# Matching grease and charge: a minibinder for YtxJ

How does a helix hold on to a surface that is both oily and acidic? On YtxJ, a bacillithiol system redox-active protein from Bacteroidota, the site considered here runs across a strand and a neighboring helix, with hydrophobic side chains lying among aspartates and glutamates. A binder has to cover the former without stranding the latter away from water.

The target sequence: MKDWTSLNQISQIDDIKAVQGYSLIFKHSTRCSISMMAKRTFERYWDVIPDRVSLYFLDLINHRDISAYIAETFHVHHESPQILLIKDGECILDASHGDISADEVAEVINA

The starting 65-residue minibinder: MSEEEIEEILEKLLEKLEEARDPKTFEALKSIMLYLLRENGGSSVPRFFRRLFKIRREFRRRVAQ

Backbone model:
């Protein structure tokens, strides 16, 4: 059963940067219906993503500092909503808005 | 091959991918690029992965029109 780990501390980003393996970061706005729909659509189809992928979500309303640190750490311009797929501390896929797709994440992992 | 030489090849492949208009050509070039990205571990590889998939989304949008 997949579940999100909430990003609520800067140090969690440092931990993600240091980990060997896959992490997915979902930046979303909890007060934006488009962002919430993107998250629900992603969740509907996310079974295709291997269980070894660590899943994190970031509430942009309450954590603008963490959002800025993610963009700096992984060198990916901030968008909302946005996903970043991190492999061995480096971002290998980013997608925003209507481009967000669980199928694409799975494809990149298997590529 | 040196990391610099591999990066030059990857840049040329991305250029060809942006120019491709038919799906067979696109998929062939994509396969070559993915092979090189998986076989080479330079520090630029993640950036090339991101660029490849952005171009693939653009291609799919063009062919869907």
């Amino acid at each position: 059963m997949k579940d999100w780990t909430s990003l609520n501390q800067i140090s969690q980003i440092d931990d993600i940067k240091a980990v060997q393996g896959y992490s997915l970061i979902f930046k979303h706005s909890t007060r934006c219906s488009i962002s919430m729909m993107a998250k629900r659509t992603f969740e509907r189809y996310w079974d295709v993503i291997p269980d070894r992928v660590s899943l994190y979500f970031l509430d942009l309303i309450n954590h603008r500092d963490i959002s800025a640190y993610i963009a700096e750490t992984f060198h990916v311009h901030h968008e909302s909503p946005q996903i970043l797929l991190i492999k061995d501390g480096e971002c290998i896929l980013d997608a925003s808005h209507g481009d967000i797709s669980a199928d694409e994440v799975a494809e990149v992992i298997n590529a | 091959m040196s990391e610099e030489e591999i990066e030059e090849i990857l840049e040329k492949l991305l250029e060809k991918l942006e120019e491709a208009r038919d799906p067979k050509t696109f998929e062939a070039l994509k396969s070559i690029m993915l092979y090189l990205l998986r076989e080479n571990g330079g520090s630029s590889v993640p950036r090339f992965f991101r660029r490849l998939f952005k171009i693939r989304r653009e291609f799919r949008r063009r062919v869907a029109q």

All structures and binding effects here were computed, not measured, and may be mistaken. Each mutant was built on the baseline, the best design up to that point.

## 1. Arg50Leu/Arg57Tyr

Both arginines sat on the binder's third helix. Arg50 lay against the target's Val76 and its strand from Cys91 to Asp94, hydrogen bonding to the Cys91 backbone and forming a salt bridge with Asp94. Arg57 touched target Ala95 and Asp99, bonded to the Asp94 backbone and paired with Glu104.

The double substitution sharply reduced predicted affinity, leaving no reliable binding pose. Leucine and tyrosine offer packing surface but no positive charge, a likely problem beside these carboxylates.

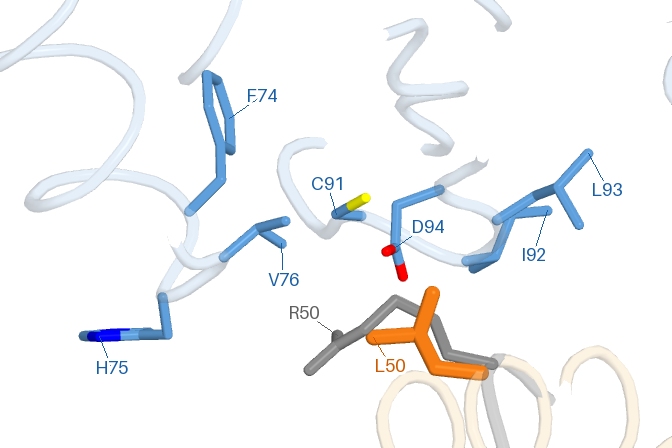
Arg50Leu, overlaid on the baseline pose near target Val76 and Cys91 to Asp94, with the old side chain gray, the new one orange and target residues blue. Throughout, dashed lines are the polar contacts of just the one model drawn; the text goes by what most predictions agree on, which may be fewer bonds.

## 2. Lys54Asn/Arg57Asn

Binder Lys54 shared target Asp94 with Arg50, while Arg57 reached toward Glu104. Compared with the baseline, this mutant was predicted to bind far more weakly, and its placement was uncertain. Asparagine can hydrogen bond, but it is probably too short and too neutral to stand in for these long cations.

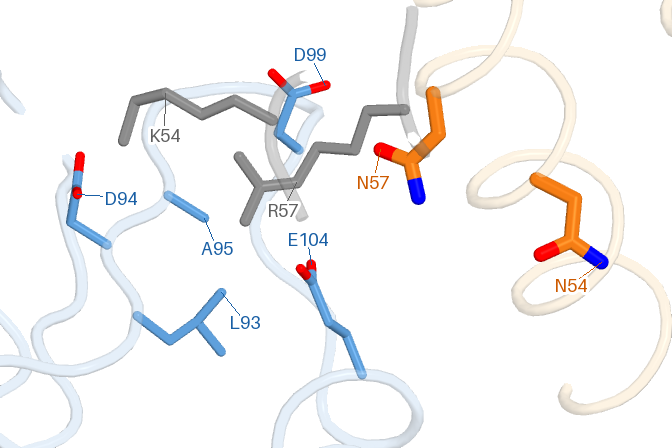
Lys54Asn and Arg57Asn beside target Asp94, Asp99 and Glu104.

## 3. Pro46Ala/Arg56Phe

Pro46, early in the third helix, rested on target Glu90, and binder Arg56 formed salt bridges with Glu104 and Glu107. As far as predicted binding went, the pair was highly detrimental, with no dependable docking. Losing the proline or putting an aromatic ring beside glutamates could each be responsible.

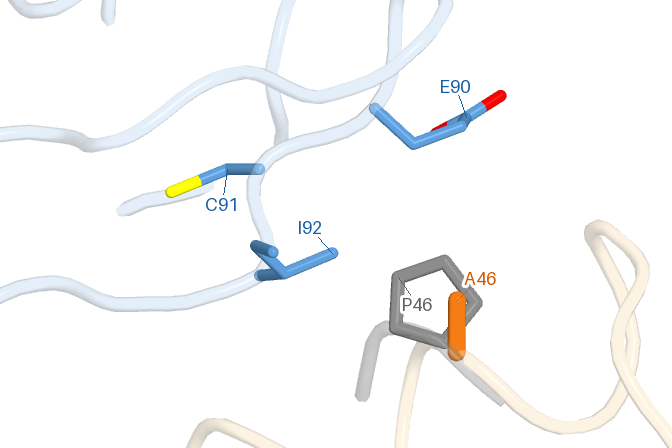
Pro46Ala, superimposed on the baseline pose by target Glu90, Cys91 and Ile92.

## 4. Phe49Ala/Lys54Gln

The binder's Phe49 covered target Ile92, and Lys54 paired with Asp94. Predicted affinity went down steeply, and the model could not settle on a complex. The mutant gave up both a hydrophobic cover and a charge, so their separate costs remained unknown.

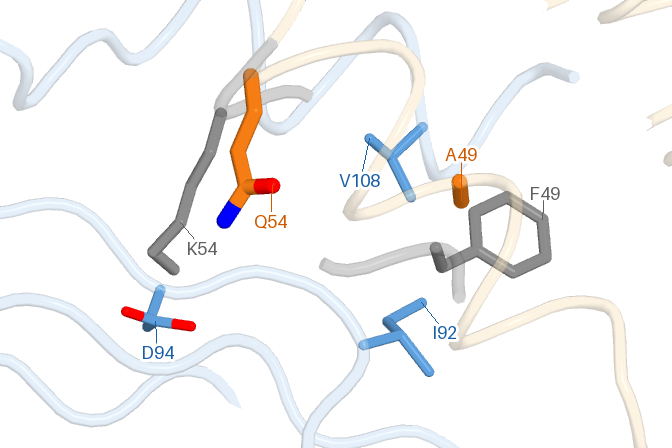
Phe49Ala and Lys54Gln with target Ile92, Asp94 and Val108.

## 5. Arg38Tyr/Arg57Asn

Arg38, on the binder's second helix, leaned on Ala111, the last residue of the target chain. Arg57 again became asparagine, giving up the side chain that bridged to Glu104. These edits greatly reduced modelled affinity, and no trustworthy pose emerged. Arg57Asn was shared with mutant 2, which made it a suspect, though tyrosine may also have hurt.

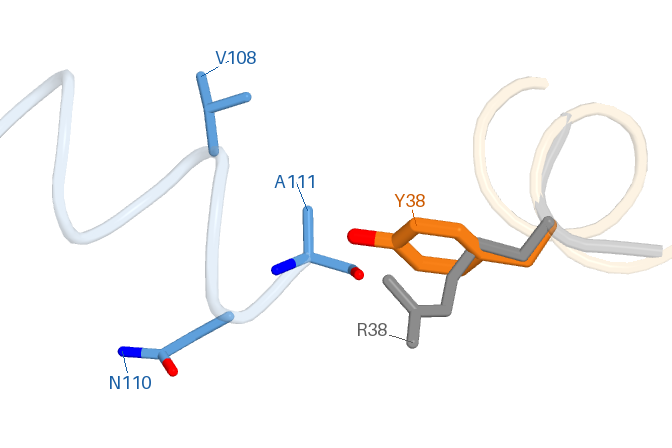
Arg38Tyr, laid over the baseline pose near target Asn110 and Ala111.

## 6. Phe49Leu/Arg57Ala

This mutant put a smaller hydrophobe at the binder position covering target Ile92 and trimmed Arg57, the partner of Asp94 and Glu104, to a methyl group. It was expected to bind much less well than the baseline and had no well-defined position on the target. Every replacement of Arg57 had now accompanied a large loss, although always alongside another edit.

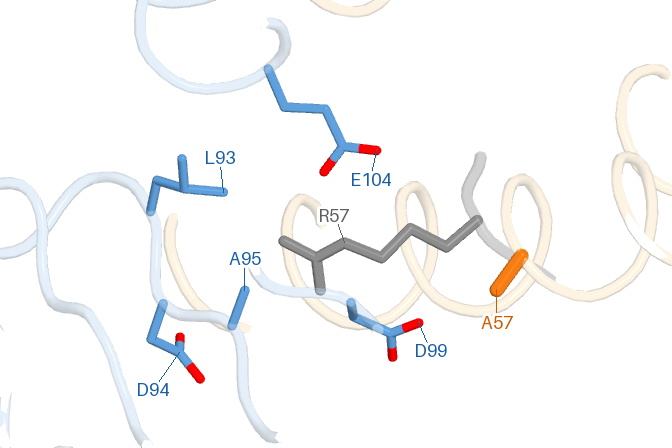
Arg57Ala facing target Asp94, Ala95, Asp99 and Glu104.

## 7. Pro46His/Lys54His

Histidines replaced the binder's contacts with target Glu90 and Asp94, respectively. For predicted binding, the change was strongly unfavorable, and the interface became unreliable. Histidine is mostly uncharged at neutral pH, so it probably made a poor substitute for lysine, and it lacks proline's backbone rigidity.

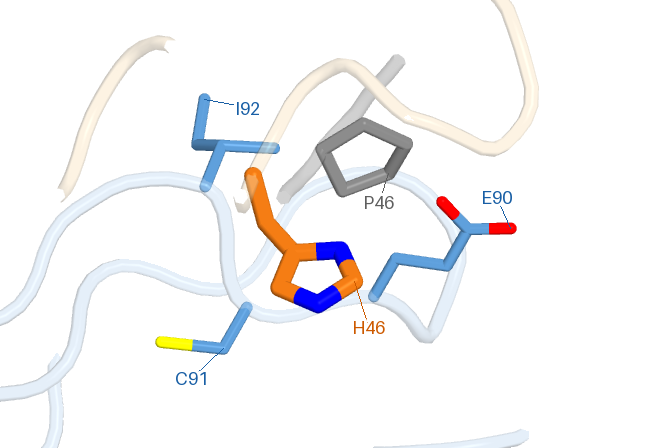
Pro46His next to target Glu90, Cys91 and Ile92.

## 8. Arg61Glu

Near the end of the third helix, binder Arg61 formed a salt bridge with Asp99 in a target loop. Predicted affinity for the Arg61Glu variant fell a long way, with no credible pose. Here a single edit was responsible, most likely because reversing the charge turned attraction to Asp99 into repulsion.

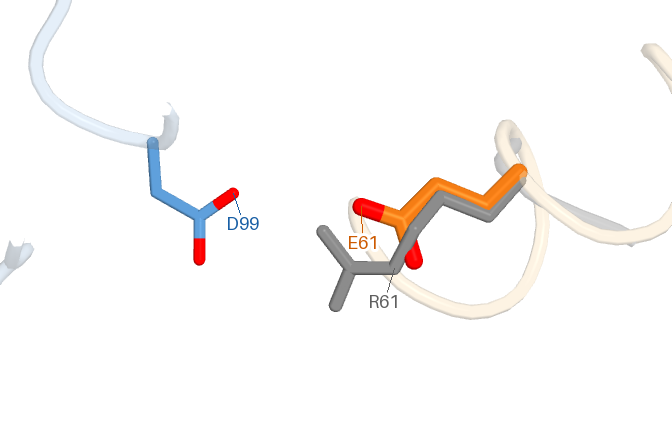
Arg61Glu, overlaid on the baseline pose opposite target Asp99.

## 9. Ile32Glu/Arg38Lys

Both edits lay on the binder's second helix, where Ile32 had no steady contact with the target and Arg38 touched Ala111. The substitutions enhanced predicted affinity, and this mutant became the baseline.

Lys38 still rested on Ala111, Glu32 stayed out of the interface, and binder Phe49 gained a contact with target Val108. That hints at slightly closer seating, but the contacts do not reveal which edit helped.

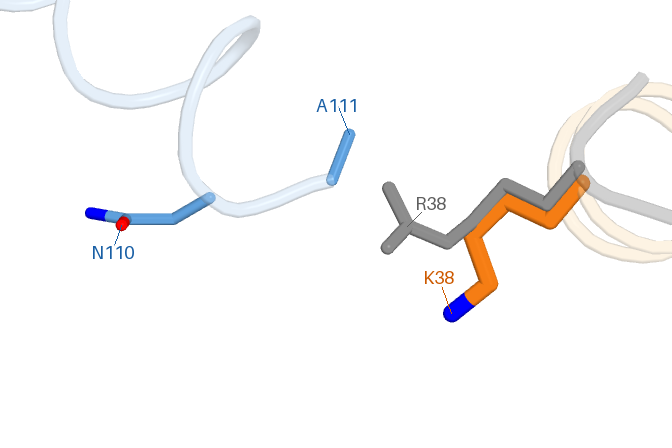
Arg38Lys beside target Asn110 and Ala111.

## 10. Arg50Thr/Phe53Tyr

Binder Arg50 lay along the target strand, and Phe53 sat against Leu93, Glu104, Glu107 and Val108. Relative to the new baseline, the pair was predicted to weaken binding severely, and no convincing complex formed in the model. Threonine lacks arginine's reach and charge, while tyrosine's hydroxyl may have been awkward to bury.

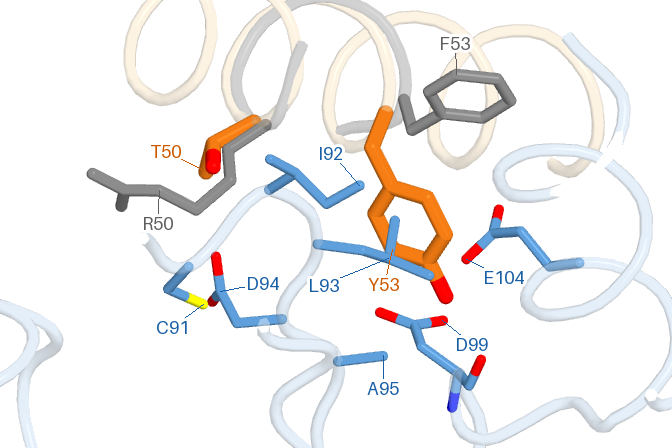
Arg50Thr and Phe53Tyr, superimposed on the baseline pose along target Cys91 to Ala95 and Glu104.

## 11. Pro46Glu/Arg50Ile

In this baseline, binder Pro46 touched target Glu90 and Ile92, and Arg50 kept its bonds to Cys91 and Asp94. In terms of computed binding, the edits were very damaging, leaving the pose unresolved. Glutamate plausibly repelled Glu90, and isoleucine's side chain cannot make arginine's polar bonds.

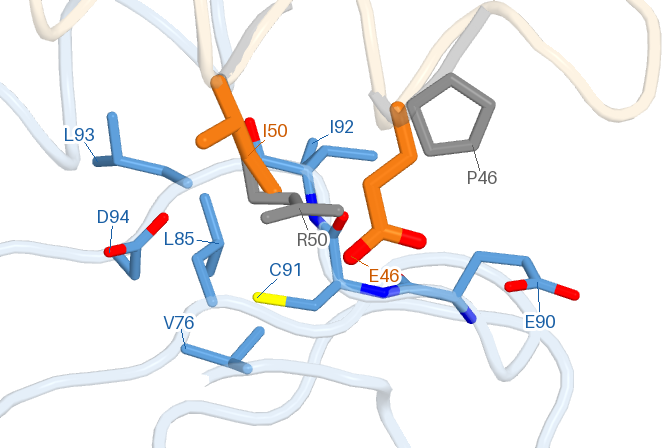
Pro46Glu and Arg50Ile, laid over the baseline pose near target Val76 and Glu90 to Asp94.

## 12. Lys38Glu/Phe49Gln

The binder's Lys38 contacted target Ala111, while Phe49 covered Ile92 and Val108. Predicted affinity dropped sharply, and the binder could not be placed with any assurance. Glutamine is a poor cover for hydrophobic side chains, and glutamate may have been unwelcome near the target's terminal carboxylate.

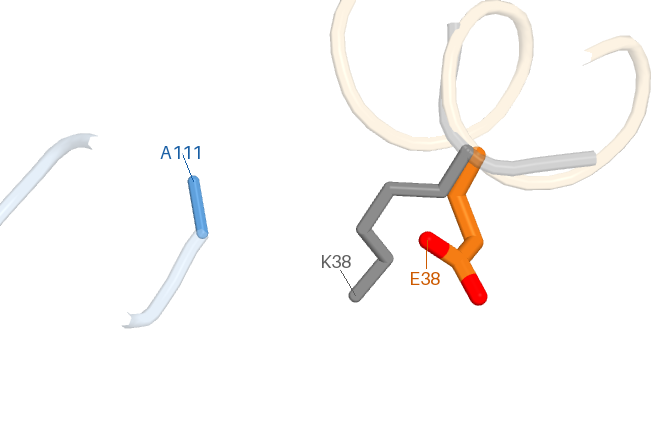
Lys38Glu, overlaid on the baseline pose by target Ala111.

## 13. Lys30Arg/Arg50Ser

Lys30 reached from the binder's second helix to pair with target Glu107, and Arg50 held the strand at Cys91 and Asp94. The double substitution cut modelled affinity drastically and yielded no dependable pose. Since Lys30Arg kept its charge, shrinking Arg50 to serine was the likelier cause.

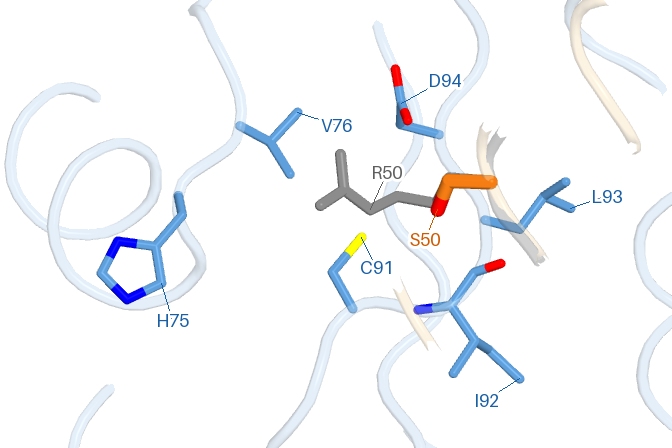
Arg50Ser, superimposed on the baseline pose near target His75, Val76 and Cys91 to Asp94.

## 14. Phe53Trp

Binder Phe53 sat between the target's strand and helix, touching Leu93, Glu104, Glu107 and Val108. Compared with the baseline, Phe53Trp was predicted to enhance affinity, and it was carried forward.

Trp53 lay against Leu93, Val108 and Ala111, so the larger ring probably covered this hydrophobic patch more fully. Other binder contacts shifted too. Lys38 traded packing on Ala111 for a hydrogen bond to its backbone, Arg50 added one to the His75 backbone, and Arg60 paired with Glu107. Lys30 lost its bridge to Glu107, and Pro46 left Ile92.

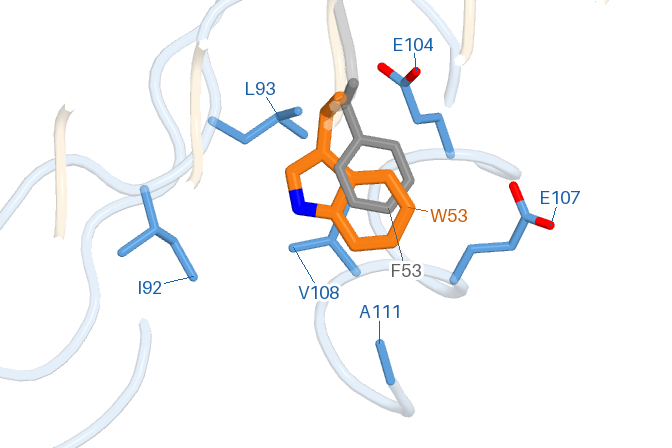
Phe53Trp among target Leu93, Glu104, Glu107, Val108 and Ala111.

## 15. Arg50Ile/Arg60Lys

Binder Arg50 now bonded to the backbones of target His75 and Cys91 as well as pairing with Asp94, and Arg60 paired with Glu107. As far as predicted binding went, these edits were heavily detrimental.

The binder adopted a different pose, with Ile50 against target Thr41 and Lys60 paired with Glu104. The move suggested that Arg50 had helped fix the original orientation, although this mutant did not isolate it.

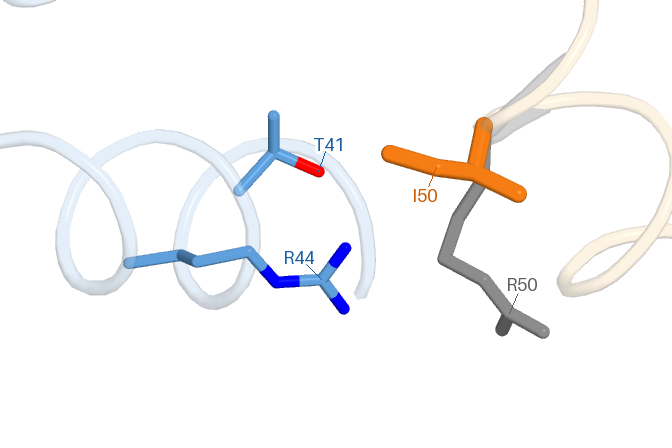
Arg50Ile near target Thr41 and Arg44, with the old binder laid onto the new pose.

## 16. Arg56Val/Arg61Lys

At this point binder Arg56 formed a salt bridge with target Glu107, and Arg61 with Asp99. Predicted affinity for this variant went up, making it the baseline.

Lys61 kept the bridge to Asp99, while Val56 made no steady contact. Binder Lys30 regained Glu107, and Trp53 now touched it too. With Arg60 also serving that glutamate, Arg56 may have been redundant, though neither edit can be credited alone.

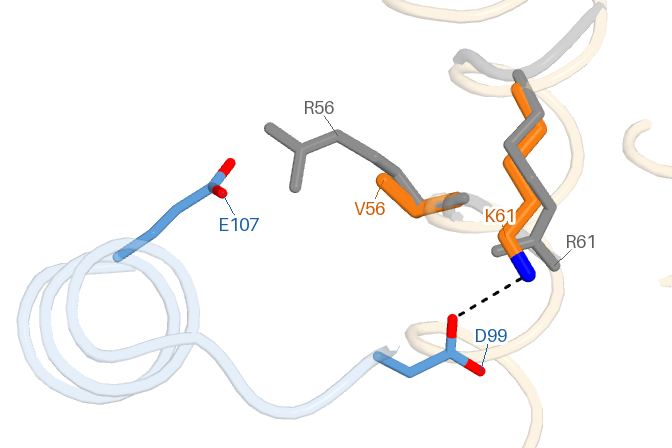
Arg56Val and Arg61Lys with target Glu107 and Asp99.

## 17. Lys61Pro

Binder Lys61 paired with target Asp99 from the end of the third helix. The Lys61Pro substitution greatly reduced predicted affinity, and the model lost any clear binding mode. Proline removed the charge and probably disrupted the helix too.

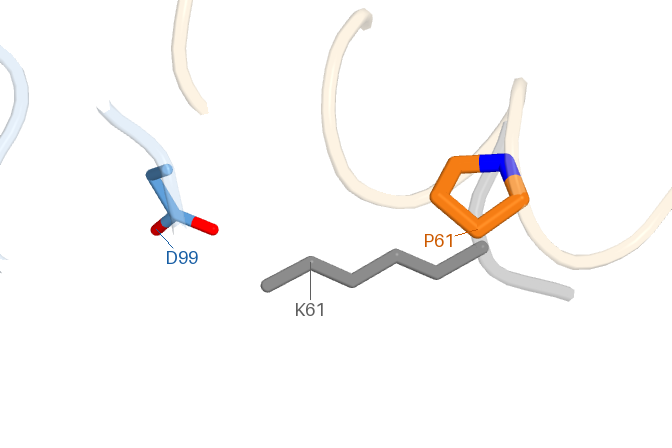
Lys61Pro, overlaid on the baseline pose opposite target Asp99.

## The resulting design

The best design was mutant 16, carrying Ile32Glu/Arg38Lys/Phe53Trp/Arg56Val/Arg61Lys. It was predicted to bind far better than the start, with a confidently modelled interface.

Its sequence: MSEEEIEEILEKLLEKLEEARDPKTFEALKSEMLYLLKENGGSSVPRFFRRLWKIVREFRKRVAQ

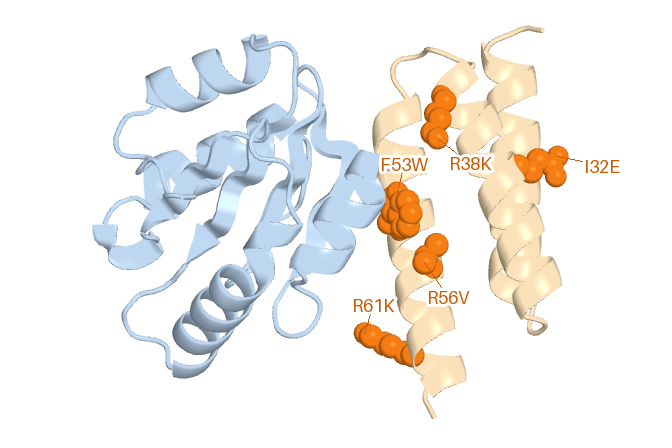
The whole final complex, with the target pale blue, the binder pale orange and side chains that differ from the start as orange spheres.

## What YtxJ wants from a binder

The predictions favored a helix with an aromatic center surrounded by long, positive side chains. At binder position 53, tryptophan outperformed phenylalanine over target Leu93, Val108 and Ala111. Binder Phe49 and Pro46 covered the neighboring Ile92 and Glu90.

Around that center, the models favored Arg50 and Arg57, which combined packing, backbone hydrogen bonds and salt bridges to target Asp94 and Glu104. Binder Lys54 also served Asp94, Lys30 and Arg60 served Glu107, and Lys38 bonded to the Ala111 backbone. Position 61 appeared to need a cation, either arginine or lysine, facing Asp99. Position 56 could do without one, at least as valine in the final design.

The clearest things to avoid were glutamate or proline at binder position 61. The predictions also argued against short or neutral residues at 50, 54 and 57, and against replacing Pro46 or Phe49, though that evidence came entirely from paired edits.